# Substitutions in a minibinder against an HPF/RaiA family protein

The binder covers a stretch of β-sheet, a neighbouring loop and the side of a helix on its target, an HPF/RaiA family ribosome-associated protein from Actinomadura.

Target sequence: MPGTVPEQFDIQVTTTADVTQDDVRRAHEIVTRVLAHAPRPVLHVSATLSVHHDPAVPRPNLVSLRVDLNGLPVNAHAAAASMQEAIGLAGTRLRARMESSVQRRDAFRKTPRHAGTADKAERRQLG

Starting binder, 81 residues: SFESYAPYIRKLLSQYEVDFPPEVSRAMRRVERRLTLENVRALKRALRADEDEEIREDREMLLKMLDEAEEVIRKHERELA

In silico complex, binder last:
């Protein structure tokens, strides 16, 4: 069964056949720990864990994390020599990107393009 | 070798397609479809033109891995000639 595992966060985990239950548990633990510090409410989390089976590749373990921070999508990805490392790298990147994405949202409102006309610059919004 | 490297690069690029703008995503799909020097170089140009700081580390890593892919492809194409 592809696994949606409901816990504290609504975490949907998708795996390939060679991903172990230990890997899934570690992904849940790392994602939960990182998202405990989320600067916005977490509405949805999707994790994809896959192993590439070509023995000549140096980083066959791929992790993709996609998070909905109350309407702000934040994604992080990693490739590594072990699944534990890939999960850890993706988690570290997720944390950094959560904060970066909030800062870019604030900076976008300050862009020189229409700093003084933010409401008017978004005229697609009919009040 | 080329045959081992091509599927790996293809999988890696598929992870990132939704995170990049359409021009980069289209170039990624071309590489996924055919791993050639032309397609890799086009993807590298598209990545270098991207200015999104949120994904800068991903962009830098992808460029490094595409440099590695170019060497694999170049060797493969010489062997076919």
């Amino acid at each position: 069964m592809p696994g949606t595992v409901p816990e504290q966060f609504d975490i949907q985990v998708t795996t390939t056949a060679d991903v172990t239950q230990d890997d899934v548990r570690r992904a849940h633990e790392i994602v939960t720990r990182v998202l405990a510090h989320a600067p916005r409410p977490v509405l949805h989390v999707s994790a994809t864990l896959s192993v590439h089976h070509d023995p000549a590749v140096p980083r066959p373990n791929l992790v993709s994390l996609r998070v909905d921070l109350n309407g702000l999508p934040v994604n992080a990805h990693a490739a590594a020599a072990s699944m534990q490392e890939a999960i850890g790298l993706a988690g570290t990147r997720l944390r950094a990107r959560m904060e970066s994405s909030v800062q870019r949202r604030d900076a976008f409102r300050k862009t020189p393009r229409h700093a003084g006309t933010a409401d008017k610059a978004e005229r697609r919004q009919l009040g | 070798s080329f045959e081992s490297y091509a599927p790996y690069i293809r999988k890696l690029l598929s992870q990132y397609e939704v995170d990049f703008p359409p021009e980069v995503s289209r170039a990624m799909r071309r590489v996924e479809r055919r791993l050639t020097l032309e397609n890799v170089r086009a993807l590298k140009r598209a990545l270098r033109a991207d200015e999104d700081e949120e994904i800068r580390e991903d962009r830098e890593m992808l460029l490094k891995m595409l440099d590695e892919a170019e060497e694999v492809i170049r060797k493969h194409e010489r062997e076919l000639a």

All structures and effects described here are computed predictions about the interface, not measurements. Each mutant is made from, and compared with, the template, meaning the best design so far.

## Q15M

Is Q15M tolerated without loss of affinity?

Prediction: Yes, and affinity even improves. In the binder's first helix, Q15 rests on target L62 and makes a backbone hydrogen bond to R66. Methionine lies across target strand residues L62, S64 and H77, with a backbone hydrogen bond to H77. Its flexible, nonpolar chain probably covers the sheet better. Binder S4 also gains contact with target D54. This mutant becomes the template.

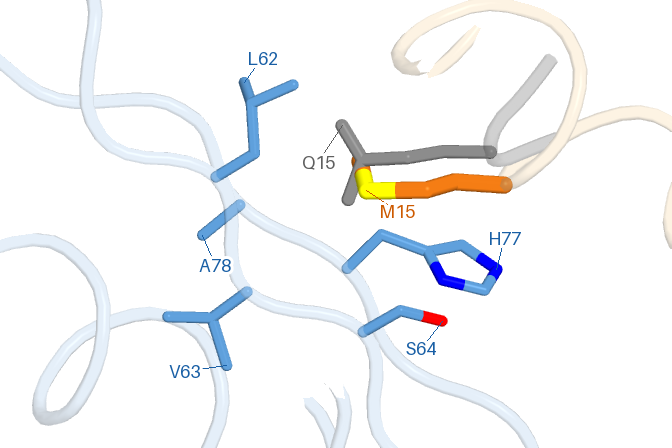
Q15M near target L62, S64 and H77, with the old side chain gray, the new one orange and target residues blue. Throughout, dashed lines are the polar contacts of just the one model drawn; a bond that most other predictions lack is treated as absent in the text.

## Y8K

Is Y8K a favourable change for binding the target?

Prediction: No, it is highly unfavourable. Y8, in the first helix, contacts target H52, V57, R59 and L62 and hydrogen bonds to the R59 backbone. The lysine mutant cannot be placed reliably on the target. A slender, charged chain is presumably a poor replacement for a ring nestled against this loop.

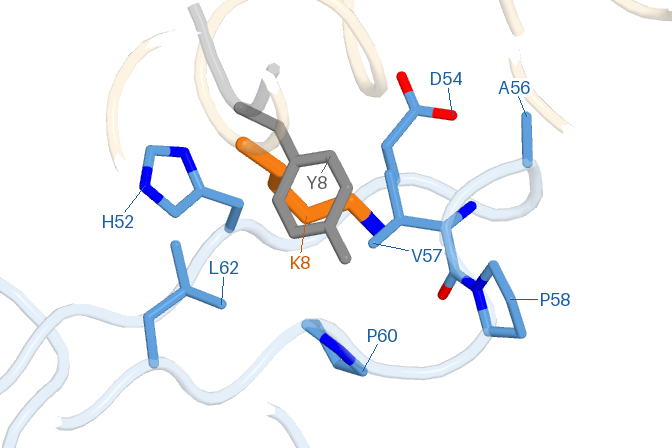
Y8K laid onto the template's pose, near target H52, V57 and L62.

## D19Y and M65W

After D19Y and M65W, how well does the binder bind?

Prediction: Probably far less well. In the first helix, D19 hydrogen bonds to target N75 and H77, while M65, in the fourth, touches target A79. With both replaced, no convincing complex emerges. Either bulky ring might crowd the sheet, but their effects cannot be separated.

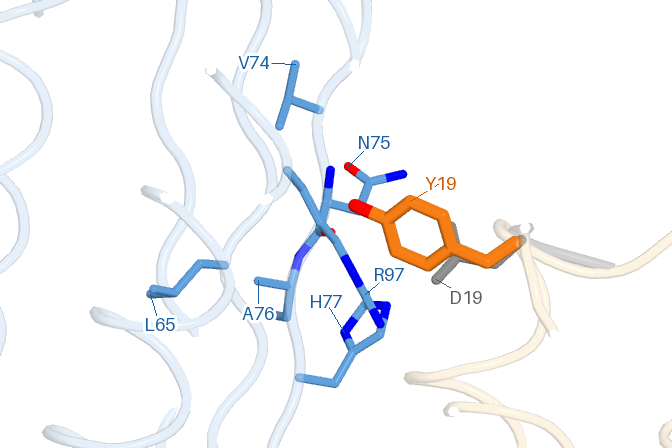
D19Y laid onto the template's pose, near target N75 and H77.

## Y16R

Does Y16R make this a better binder?

Prediction: No, a much worse one. Y16, in the first helix, leans against target H77, whereas the arginine mutant has no dependable binding position. Losing the aromatic contact may be costly, as may bringing positive charge near the target's arginines.

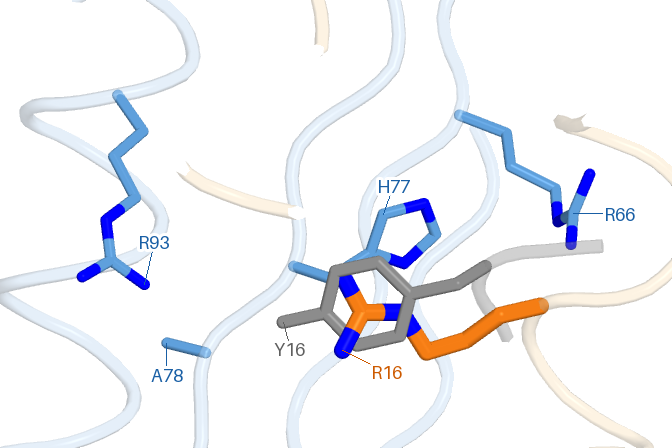
Y16R beside target R66, H77 and R93.

## E68Q

Is the E68Q mutant a weaker or stronger partner for the target?

Prediction: Weaker, it appears. E68, in the fourth helix, forms a salt bridge with target loop residue R59, while glutamine keeps no lasting contact. Since the two side chains are similar in size, the negative charge is probably what matters.

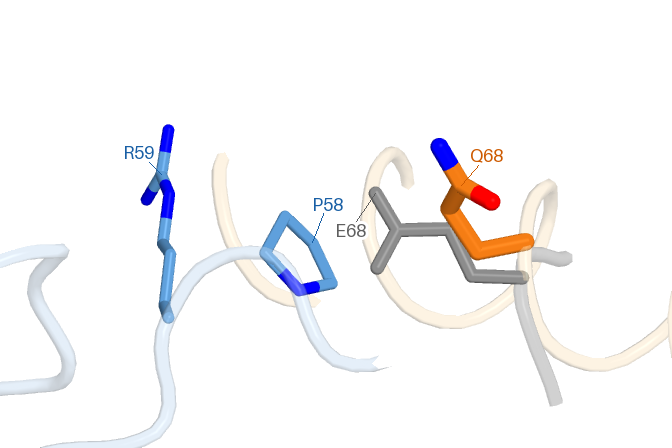
E68Q beside target P58 and R59.

## M15S

Is M15S a help, a hindrance, or neither for binding?

Prediction: A major hindrance. Binder M15 spans target L62, S64 and H77, and with serine the binder's placement becomes uncertain. Serine is probably too short to cover this part of the sheet.

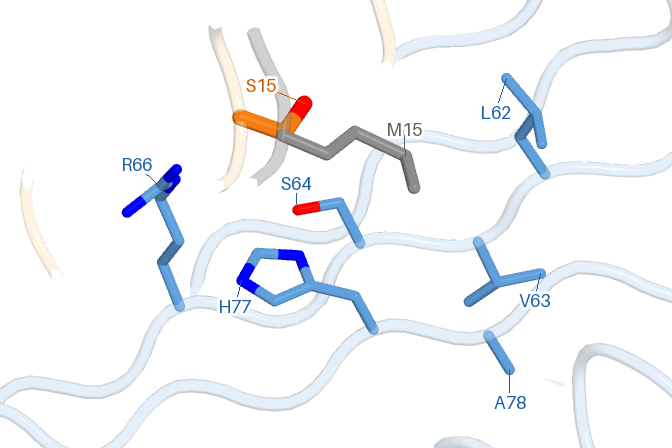
M15S facing target L62, S64 and H77.

## S4R

Can the binder take S4R without losing affinity?

Prediction: Yes, with affinity about unchanged. Early in the first helix, S4 touches and hydrogen bonds to target D54. Arginine keeps the contact and forms a salt bridge instead, apparently an even trade of polar interactions. The template keeps serine.

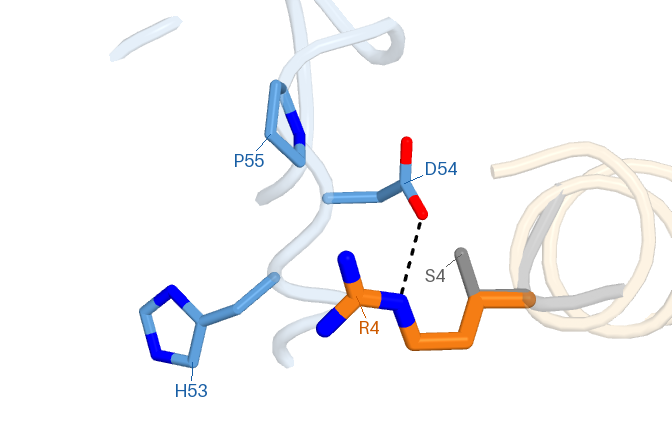
S4R near target H53, D54 and P55, with the old binder laid onto the new pose.

## L12F

Would you call L12F favourable for binding?

Prediction: No, unfavourable. L12, in the first helix, only grazes target L62 and A79, while phenylalanine presses against L62. That closer contact does not explain the loss, though the rigid ring may fit awkwardly between helix and sheet.

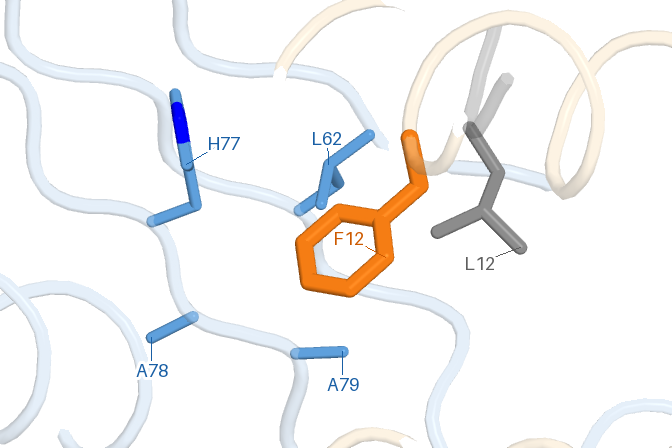
L12F near target L62 and A79.

## M15H

With M15H, how well does the binder hold its target?

Prediction: Probably much less well. Methionine's fit against target L62, S64 and H77 gives way to an unreliable complex. Histidine and serine both fare badly where glutamine still docks, suggesting that this site needs length and flexibility, ideally in a nonpolar chain.

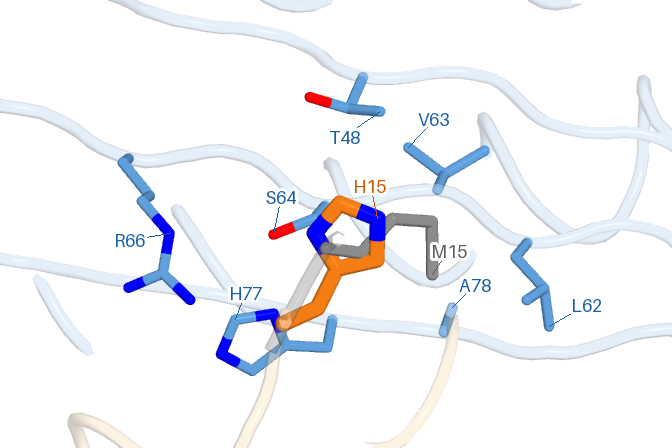
M15H facing target L62, S64, R66 and H77.

## S1T

Does S1T improve the binder?

Prediction: No, it is much the same. At the binder's N-terminal tip, serine brushes target D54, and threonine brushes D54 and A56. An extra methyl group seems to matter little at this edge, and the substitution is not carried forward.

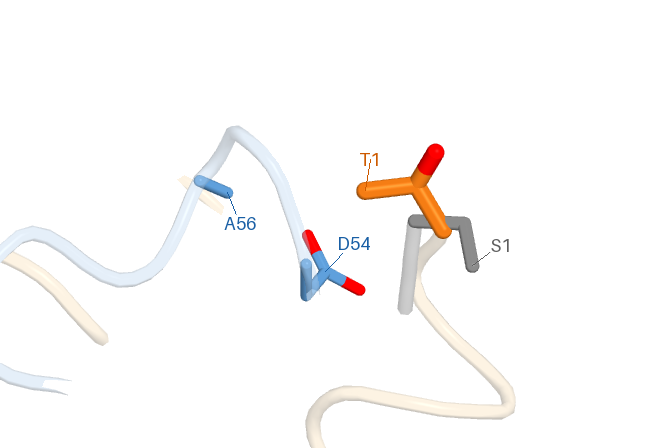
S1T beside target D54 and A56.

## P7E

Does P7E give the target a weaker or stronger partner?

Prediction: Much stronger, it appears. P7, in the first helix, scarcely reaches target H52, whereas glutamate settles against it. Binder S4 gains a hydrogen bond to H52 but stops packing against target D54, and binder K11 loses contact with target L62. Proline lacks a backbone NH and constrains a helix, so replacing it may help this segment sit against the loop. This mutant becomes the template.

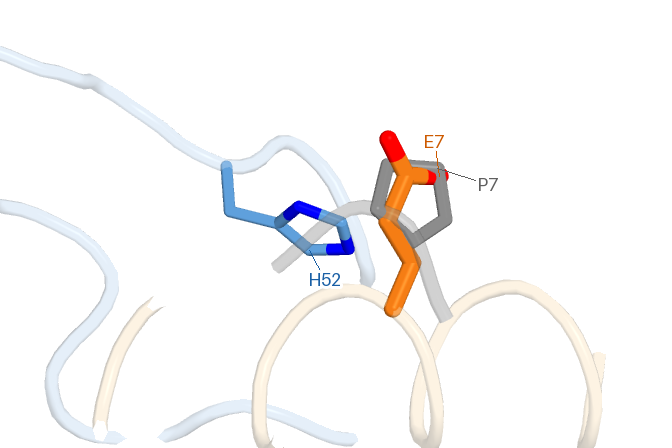
P7E beside target H52.

## Y5T

What is the verdict on Y5T: help, hindrance, or neither?

Prediction: A hindrance. Y5, in the first helix, covers target V57, while threonine makes no persistent contact. Binder S4 regains its packing against target D54, but that apparently cannot make up for the ring's reach to the nonpolar valine.

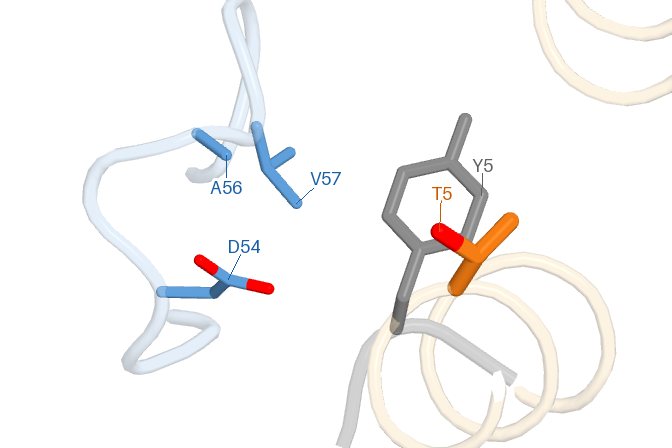
Y5T near target D54, A56 and V57.

## S1H and Y8I

Are S1H and Y8I together tolerated without loss of affinity?

Prediction: No, much affinity is lost. Histidine, like serine, only skims target D54. Isoleucine retains target H52 and V57 but loses tyrosine's contacts with R59 and L62, including the hydrogen bond to the R59 backbone. Binder S4 and E7 also let go of target H52, although binder Y16 gains a hydrogen bond to the target H77 backbone. Given Y8K, Y8I is the likelier cause, but this pair does not isolate it.

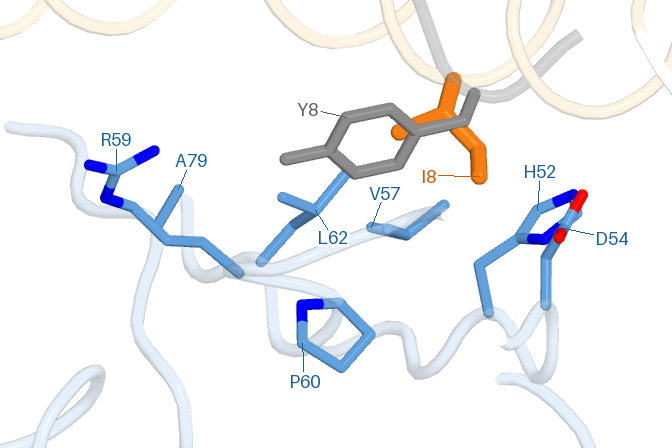
Y8I among target H52, V57, R59 and L62.

## D19L

Is D19L a favourable substitution for binding?

Prediction: No, strongly unfavourable. Binder D19 hydrogen bonds to target N75 and H77. Leucine touches both, but its side chain cannot form those bonds, suggesting that this end of the sheet needs a polar partner.

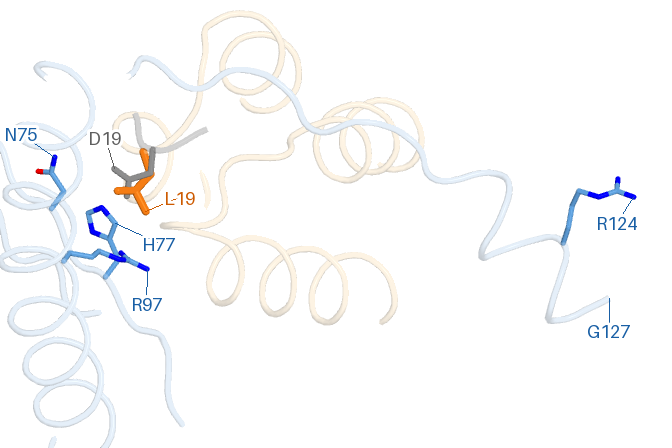
D19L beside target N75 and H77.

## V18D

After V18D, how well does the binder bind?

Prediction: Probably better than before. At this first-helix position, valine and aspartate both make only glancing contact with target R66 and N75, so the contacts do not explain the gain. Longer-range attraction between aspartate and R66 is plausible. This mutant becomes the template.

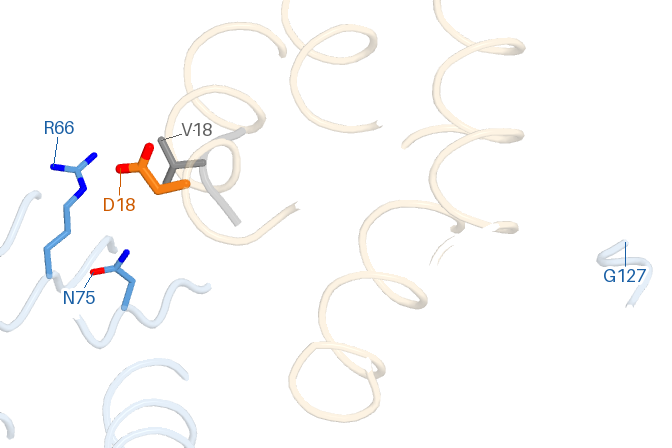
V18D near target R66 and N75.

## S4Y and M65V

Do S4Y and M65V make this a better binder?

Prediction: Yes, they do. Tyrosine keeps the backbone hydrogen bond to target H52 and trades serine's other hydrogen bonds for packing against H52 and D54. Binder M65 lightly touches target R59 and A79, and valine only R59. Elsewhere, binder E54 gains contact with target R97 and binder E68 with target P58, while hydrogen bonds from D19 to target N75 and from E54 to target S101 disappear. The ring may cover the loop better, but neither substitution can be credited alone. Both are kept.

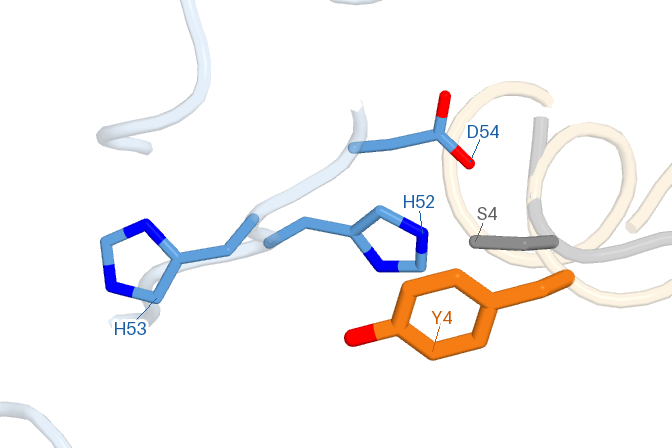
S4Y beside target H52, H53 and D54.

## The design with S4Y, P7E, Q15M, V18D and M65V

This last mutant is the best overall, and is predicted to bind far better than the starting design.

Final sequence: SFEYYAEYIRKLLSMYEDDFPPEVSRAMRRVERRLTLENVRALKRALRADEDEEIREDREMLLKVLDEAEEVIRKHERELA

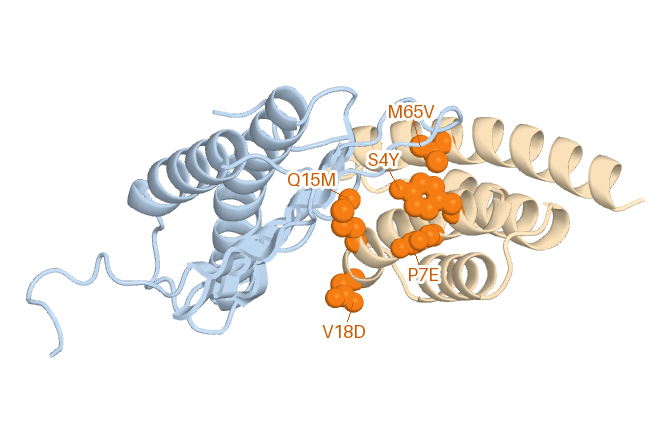
The final complex, with the target pale blue, the binder pale orange and side chains that differ from the start as orange spheres.

## What this target wants

Against the target's loop, the predictions favour aromatic rings: binder Y8 above all, Y5 over target V57, and possibly Y4. Glutamate is much preferred to proline at binder position 7, beside target H52.

Along the sheet, they favour a long, flexible, nonpolar chain at binder position 15, tyrosine at 16 and a hydrogen-bonding aspartate at 19, all meeting target H77.

Around these contacts, they favour acids facing the target's arginines. In the final model, binder D18 forms a salt bridge with target R66, and binder E68 with target R59. Binder E54, E57 and D58 form further bridges with the arginines of the target's helix, although no mutant tests them.

The predictions argue against removing the tyrosines at binder positions 5, 8 and 16, putting a short or rigid side chain at 15, placing phenylalanine at 12, or taking away the acids at 19 and 68. Positions 1 and 4 appear more forgiving.